# Recognition of a Brevibacillus epimerase family protein by a minibinder

The surface covered by the binder comprised a β-strand, a neighbouring helix and several loops of an NAD-dependent epimerase/dehydratase family protein from Brevibacillus. All structures were computer models, and their effects on binding were calculated rather than measured.

Target: MGFRQDLLPIQTKFMRELHINHIIVRFGPVYGKNSNGLWDKRTSAMMQQLGEGKEMVRTSNLYKSFIHVEDLAAALHELVDSEYTGTIHLGPSEKESYYSFHWKMAGMLGLNQELIKDNQLAPDEARKLGIPLDTSLDTTIARRMLTRSFRQTSR

Starting binder: QAGYEIEITKSMLAALLSGAGFEEIELEIYINEEDEEEEDDEDEKKENEEDIELVLDELRKFKKK

Computed backbone of the complex, before any changes:
């Protein structure tokens, strides 16, 4: 044990059980509808801007692992019933840029995709600003141990 | 916007999924990138909270019986 036995044994045991019997779940930005049928904040904001005929700019070289909320919740439910403990990354196998995500969502929703413009953050500028260009997740463990699949943002 | 990390015991996750009503989930922001996309620097906490609220709303569907 990594603690002193003469302190608060019950309190220390509780802390160790938290670390031994826990899951660290990592996932990217979440999208989908809530129980009232309303889209997530990012999608709703896009719908409002494009519905007003406004252009929006999204960066095409900033990558994330966008995860659909239904897939995330199902995966969490499956994990609680499994023997897995430790760190797991949830999300689709392919990364996606903010530009690609919004472009595809607009298309799926029948919005004017031409209003979505891309830009790029130059690697030199990203480095100077401390902005990581690719924060997508390696989801290999989830694909191998869970039965839940994770959808890609569809066209 | 940054990724998310939830650190939770399996018993607390099971309680959350069953609708036992206690939601002390340890949340760690994986990577914070909220300013690269929007230049909106005052509502990043609200966006993160809304992502988590969306997840919790969906998990209530598994609170079935």
């Amino acid at each position: 044990m990594g603690f002193r036995q003469d302190l608060l044994p019950i309190q220390t045991k509780f802390m160790r059980e938290l670390h031994i019997n826990h899951i660290i779940v990592r996932f990217g930005p979440v999208y989908g509808k809530n129980s009232n049928g309303l889209w997530d904040k990012r999608t709703s904001a896009m719908m409002q801007q494009l519905g007003e005929g406004k252009e929006m700019v999204r960066t095409s070289n900033l990558y994330k692992s966008f995860i659909h909320v239904e897939d995330l919740a199902a995966a969490l439910h499956e994990l609680v019933d499994s023997e897995y403990t430790g760190t797991i990354h949830l999300g689709p196998s392919e990364k996606e840029s903010y530009y690609s995500f919004h472009w595809k969502m607009a298309g799926m929703l029948g919005l004017n995709q031409e209003l979505i413009k891309d830009n790029q953050l130059a690697p030199d500028e990203a480095r100077k600003l401390g902005i990581p260009l690719d924060t997508s997740l390696d989801t290999t463990i989830a694909r191998r141990m869970l039965t839940r699949s994770f959808r890609q943002t569809s066209r | 916007q940054a990724g998310y990390e939830i650190e939770i015991t399996k018993s607390m996750l099971a309680a959350l999924l069953s609708g036992a009503g206690f939601e002390e989930i340890e949340l760690e922001i994986y990577i914070n990138e909220e300013d690269e996309e929007e230049e909106d620097d005052e509502d990043e906490k609200k966006e993160n909270e809304e992502d988590i609220e969306l997840v919790l709303d969906e998990l209530r569907k598994f609170k079935k019986k």

The 65-residue binder paired its first strand with target residues I23 to F27. Its two helices lay against the target helix around A73, while a long acidic loop reached toward target I131. Each mutant was compared with the baseline, the best design up to that point.

## 1. I8R and V55E

Following I8R and V55E, the complex showed impaired predicted binding. Binder I8 had paired its backbone with target I23, and V55, in the second helix, had rested on target V30 and L72. The mutant could not be placed reliably. Burying charge in a nonpolar patch may have been costly, but the two mutations were not separated.

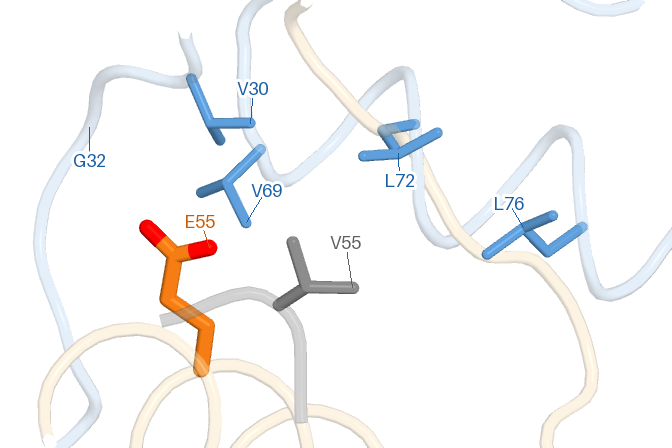
V55E near target V30 and L72, laid onto the earlier pose, with the old side chain gray, the new one orange and target residues blue. Only one of the repeated predictions is pictured each time, with dashes for its possible hydrogen bonds; the text follows the consensus of the predictions, so the two can differ.

## 2. A2R, E36K and E37D

Probably, A2R, E36K and E37D left the binder holding the target about as tightly, according to the model. Near the N-terminus, R2 only grazed the target. In the long loop, K36 gave up packing on target I131, and D37 lost the hydrogen bond to the target T59 backbone and the contact with target Y98. These loop contacts appeared dispensable.

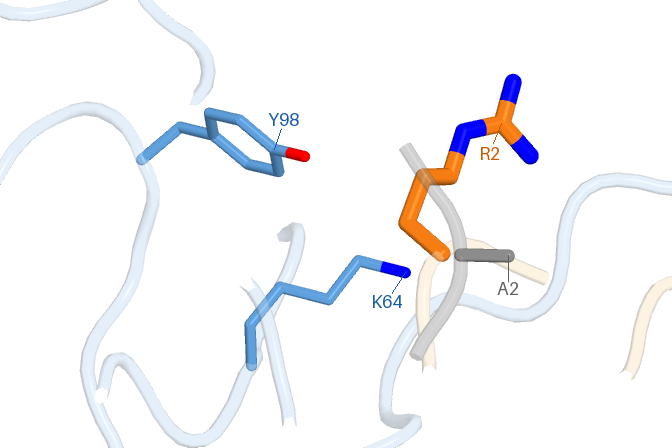
A2R beside target K64 and Y98.

## 3. A2E, E33K and E38N

Taken as a whole, the A2E, E33K and E38N mutant was predicted to bind about as tightly as the baseline. In a shifted pose, E2 met target L137, K33 lost the contact with target P132, and the previously free position 38 brushed target I131. Position 2 had now accommodated either charge.

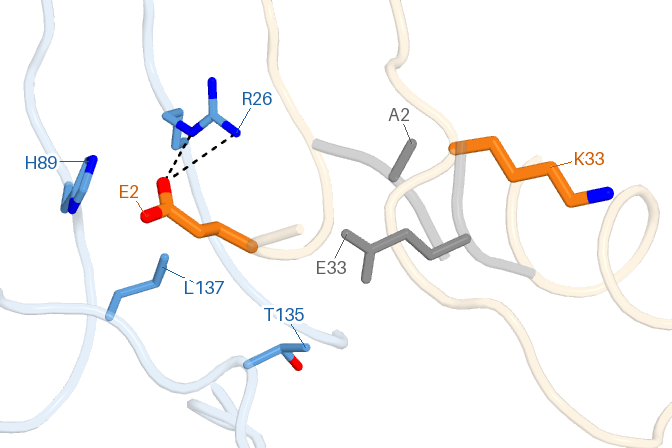
A2E and E33K with target R26, T135 and L137, the old binder laid onto the new pose.

## 4. Y4D, D51N and L59V

Our calculations indicated that Y4D, D51N and L59V disfavored complex formation. Binder Y4 had paired with target F27 and covered F27 and G28. In the second helix, D51 had formed a salt bridge with target R42, and L59 had leaned on target A73 and L76. No dependable pose emerged, and the loss of charge pairing could not be distinguished from the loss of nonpolar bulk.

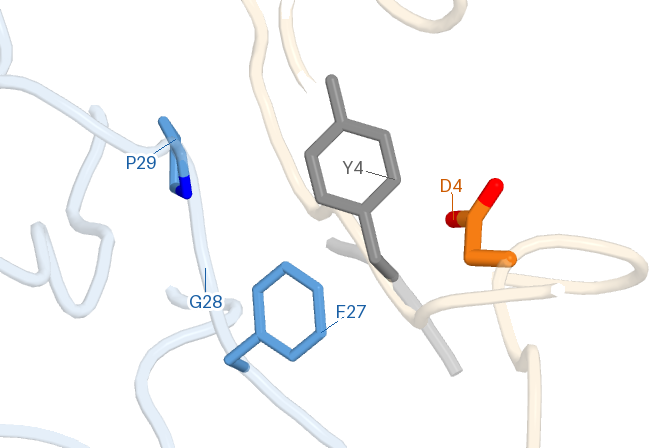
Y4D near target F27, G28 and P29, laid onto the earlier pose.

## 5. A14F and L17M

The computed outcome of A14F and L17M for target engagement was essentially no change. In the first helix, F14 settled on target V80, which alanine had scarcely reached. M17 kept the leucine's contacts with target H77 and V80 and added L76. Extra hydrophobic contact here brought no evident benefit.

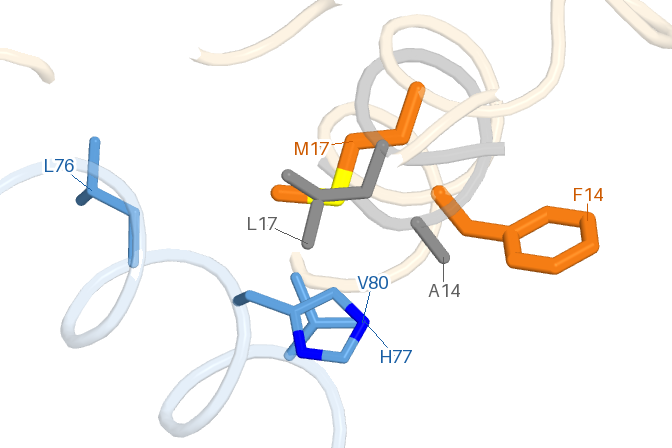
L17M and A14F against target L76, H77 and V80.

## 6. E38D, E39P and K46E

Incorporating E38D, E39P and K46E was predicted to boost affinity, and this mutant became the baseline. None of these positions had held a steady contact. In the shifted pose, loop residue D38 formed a salt bridge with target K64, P39 lay against target L62 and I131, and E46, in the second helix, paired with target K41. Binder D40 also gained hydrogen bonds to target T59.

Acidic groups suited the two lysines, and proline may have stiffened the loop, although no single mutation could be credited.

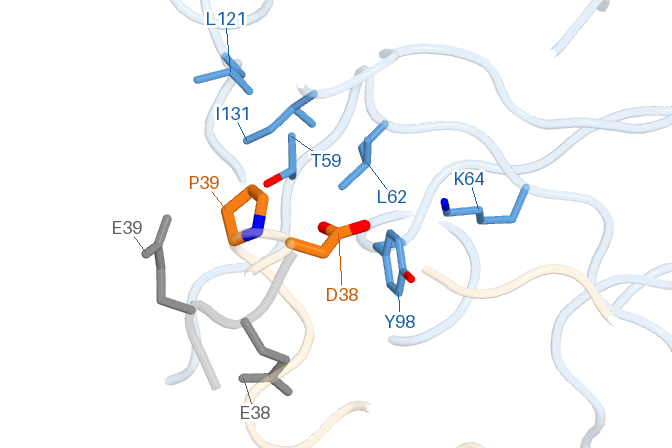
E38D and E39P near target L62, K64 and I131, the old binder laid onto the new pose.

## 7. N32Q

Following N32Q, the complex showed roughly unchanged predicted binding. Neither amide held on to the target from this loop position, so an extra methylene presumably had little to act upon.

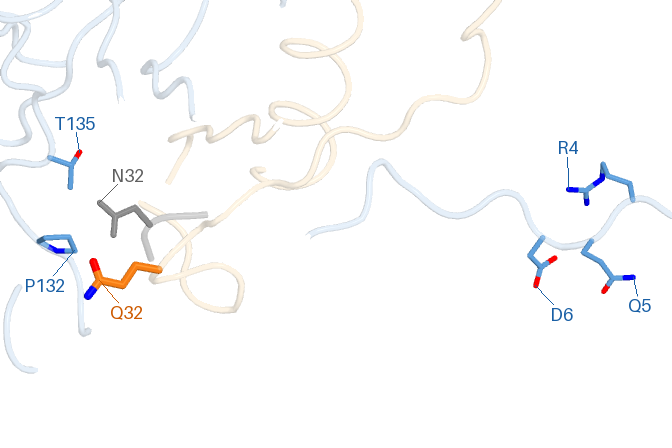
N32Q with target R4, Q5, P132 and T135.

## 8. D35G

Probably, D35G left binding about as tight, by the model's estimate. The loop aspartate had only skimmed target G130 and I131, and glycine skimmed L129 and G130. The side chain seemed to contribute little.

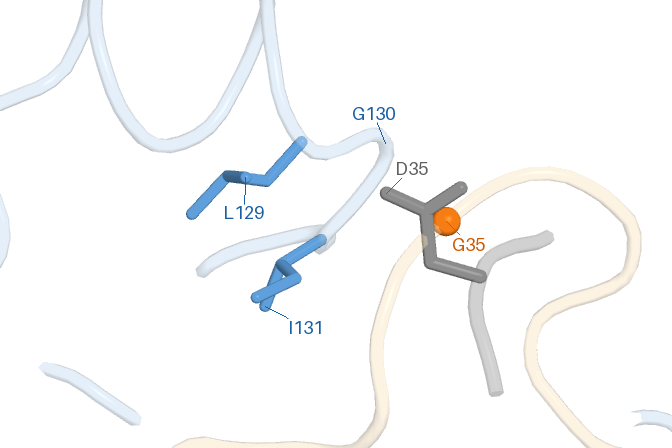
D35G beside target L129, G130 and I131.

## 9. E34W and L54I

The E34W and L54I mutant, taken as a whole, was expected to bind less tightly than the baseline. W34 gave the loop a new contact with target P132. In the second helix, however, L54 had nestled among target V30, Y31, G32, N34, D40 and V69, whereas I54 reached only D40 and V69. The salt bridge to target R42 also passed from binder D51 to E47. A β-branched side chain plausibly fitted this pocket less well.

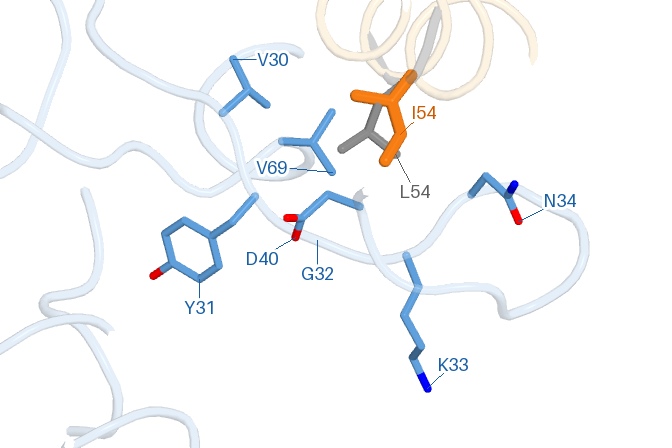
L54I among target V30, Y31, G32, N34, D40 and V69.

## 10. D38R

Our calculations indicated that D38R disfavored complex formation. Arginine lost the salt bridge to target K64 and lay on target I131 instead, while binder P39 and D40 each shed part of their contacts. New salt bridges from the second helix did not compensate. A positive charge near K64 likely unsettled the loop.

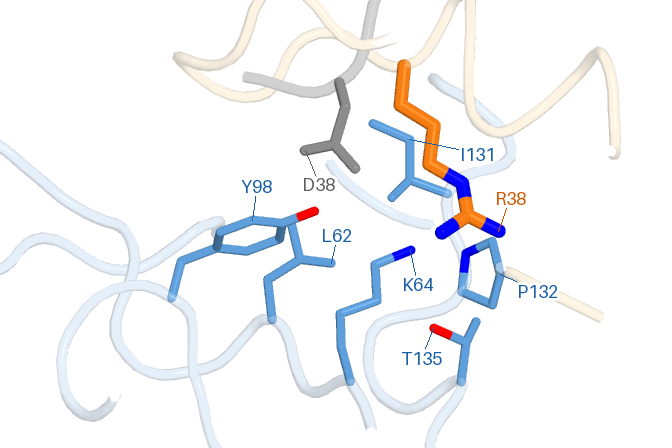
D38R near target K64, Y98 and I131.

## 11. I6M, D35M and L54F

The predicted outcome of I6M, D35M and L54F for target engagement was a loss. M6 kept its strand pairing with target V25 but traded packing on target F27 for L76, and M35 made no lasting contact. F54 reached target W39 but left Y31 and G32. The pose shifted, and binder D57 lost its backbone hydrogen bond to target S35, suggesting that the ring may have displaced the helix.

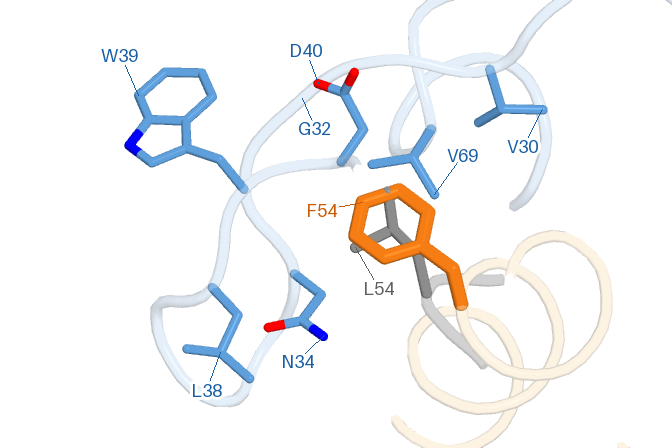
L54F among target V30, N34, W39, D40 and V69.

## 12. D51Y, L54V and L59F

Incorporating D51Y, L54V and L59F was predicted to reduce affinity sharply, and no trustworthy pose was found. Binder D51 had bonded to target R42 and the V30 backbone, L54 had filled the adjacent pocket, and L59 had covered target A73 and L76. Removing the charge while reshaping both leucines probably spoiled the fit of the second helix.

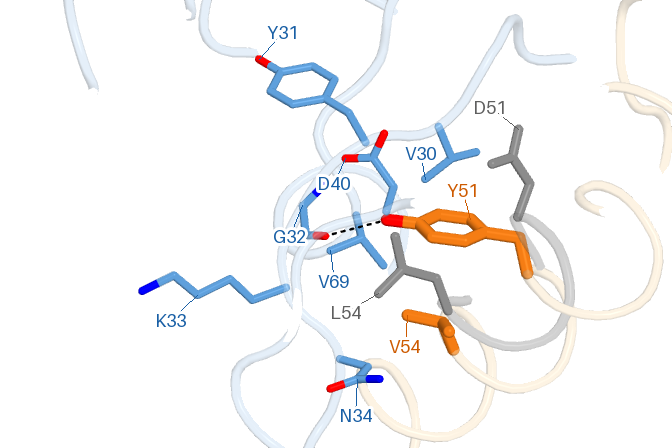
L54V and D51Y near target V30, Y31, D40 and V69.

## 13. Y4A and E5Y

Following Y4A and E5Y, the complex showed about the same predicted binding, in a shifted pose. A4 lost the ring's packing but kept the backbone bond to target F27. Y5 still lay across target I24 and R26, without the salt bridge to R26. Backbone pairing may have mattered more here than either side chain, though new contacts elsewhere could have compensated.

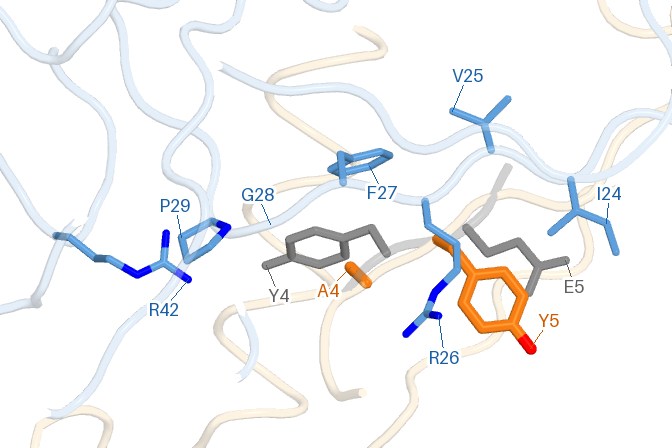
E5Y and Y4A along target I24, R26, F27 and G28.

## 14. E7F, L54F and D57N

Probably, E7F, L54F and D57N left the binder holding the target far less tightly in the model. Binder E7 had rested on target I24, L54 had occupied the pocket by target V30, and D57 had hydrogen-bonded to target S35. The mutant had no credible pose. Crowding at position 54 was one possible cause among these mutations.

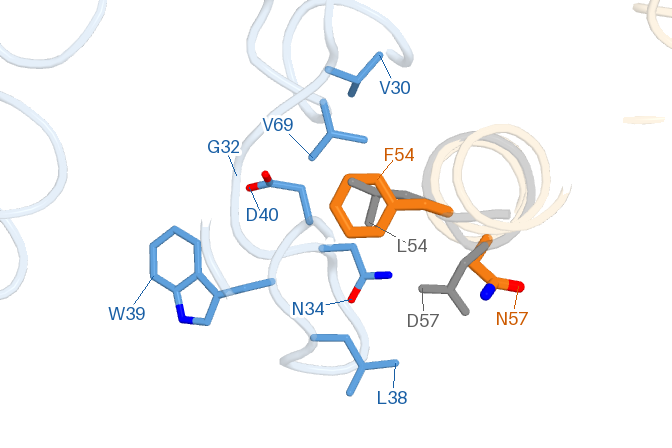
L54F and D57N near target V30, N34, W39 and D40.

## 15. F62L

Taken alone, F62L was predicted to tighten binding, and it was carried into the baseline. Near the binder's C-terminus, phenylalanine had pressed on target A73 and H77, which leucine touched only lightly. Binder D38 gained a contact with target L62, but so had it in neutral mutants. The contacts did not explain the gain.

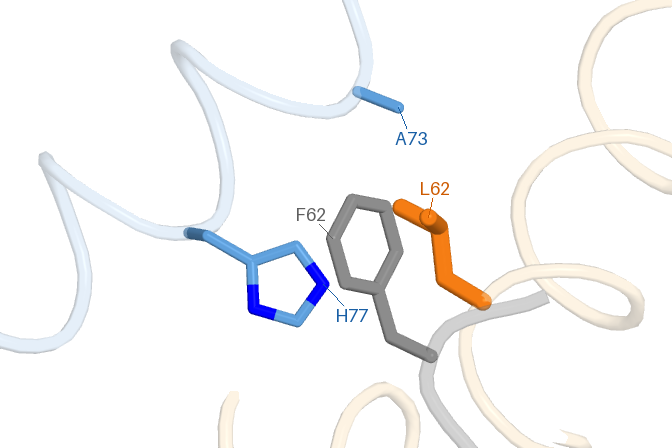
F62L beside target A73 and H77.

## 16. E5W

Our calculations indicated that E5W disfavored complex formation. Tryptophan kept the strand's packing on target I24 and R26 but lost the salt bridge to R26. Tyrosine had lost it too, without net penalty alongside Y4A, so charge was perhaps only part of the reason, and the larger indole may have fitted poorly.

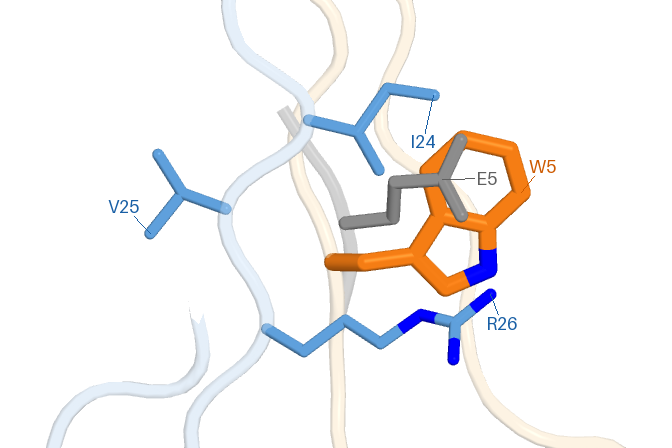
E5W over target I24, V25 and R26.

## 17. I6A and L54F

The computed outcome of I6A and L54F for target engagement was a large loss, with no convincing pose. Binder I6 had paired with target V25 and packed on target F27, while L54 had sat between target V30 and V69. Trimming one hydrophobic anchor while enlarging the other may have loosened both strand and helix.

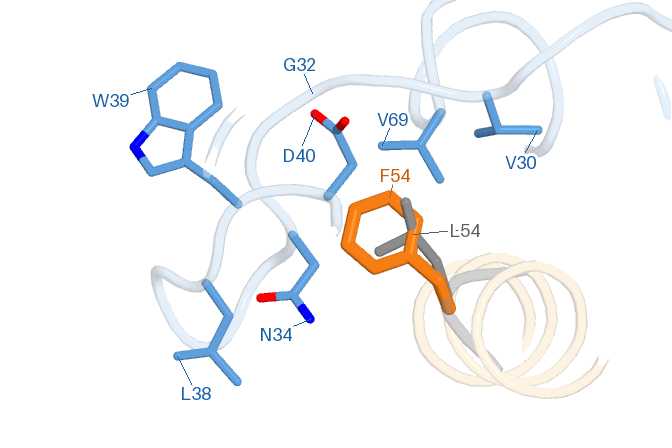
L54F near target V30, G32, W39 and V69.

## 18. L17H and E47T

Incorporating L17H and E47T was predicted to boost affinity, and both were retained. In the first helix, H17 exchanged packing on target L76 and H77 for a hydrogen bond to the target V80 backbone. In the second, T47 gave up a salt bridge with target R42 and lay against K41 and R42. Binder K10 lost contacts, while L13, L16 and F22 gained nonpolar ones. This repacking may have helped, but neither mutation was tested alone.

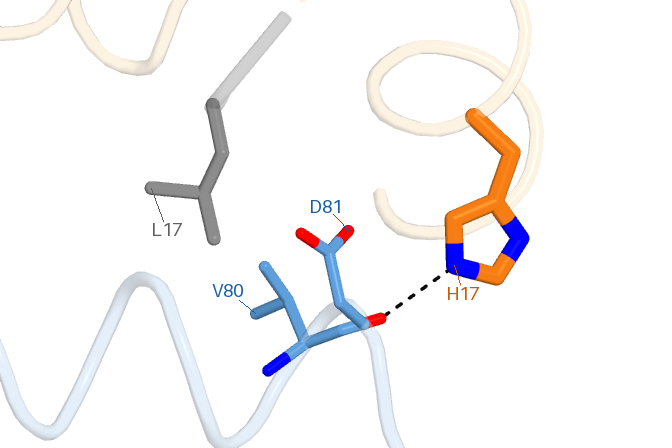
L17H beside target V80 and D81, the old binder laid onto the new pose.

## The resulting design

The best design carried L17H, E38D, E39P, K46E, E47T and F62L. Its interface was modelled with confidence, and its predicted binding was far better than at the start.

Final binder: QAGYEIEITKSMLAALHSGAGFEEIELEIYINEEDEEDPDDEDEKETNEEDIELVLDELRKLKKK

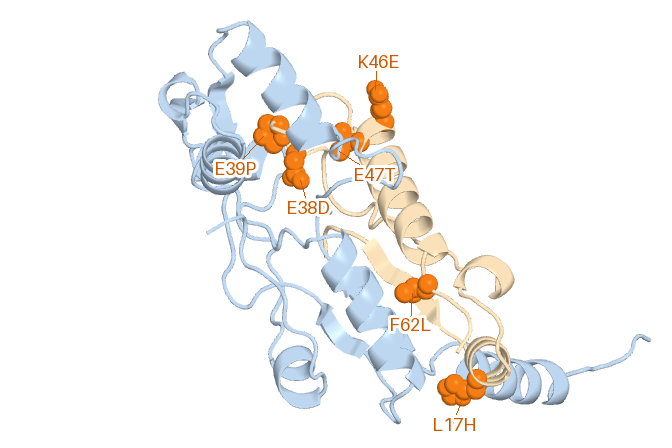
The whole final complex, with the target pale blue, the binder pale orange and side chains that differ from the start as orange spheres.

## What the predictions favored

The predictions favored a strand pairing binder positions 4, 6 and 8 with target F27, V25 and I23, with isoleucine at 6 and glutamate at 5 facing target R26. Beside it, the aliphatic L54, V55 and L59 covered target V30, V69, L72 and L76, flanked by D51 at target R42 and D57 at target S35. Every mutant that replaced L54 fared worse, although each carried other mutations.

At the rim, the models preferred acidic residues opposite lysines, with D38 at target K64 and E46 at target K41, accompanied by proline at 39. Leucine was favored over phenylalanine at 62, and histidine at 17 was favored together with threonine at 47. Positions 2, 32 and 35 appeared permissive.

The mutations to avoid were arginine at 38, tryptophan at 5 and, on the evidence of combined mutants, aromatic or β-branched residues at 54, charge at 55 and loss of the acid at 51.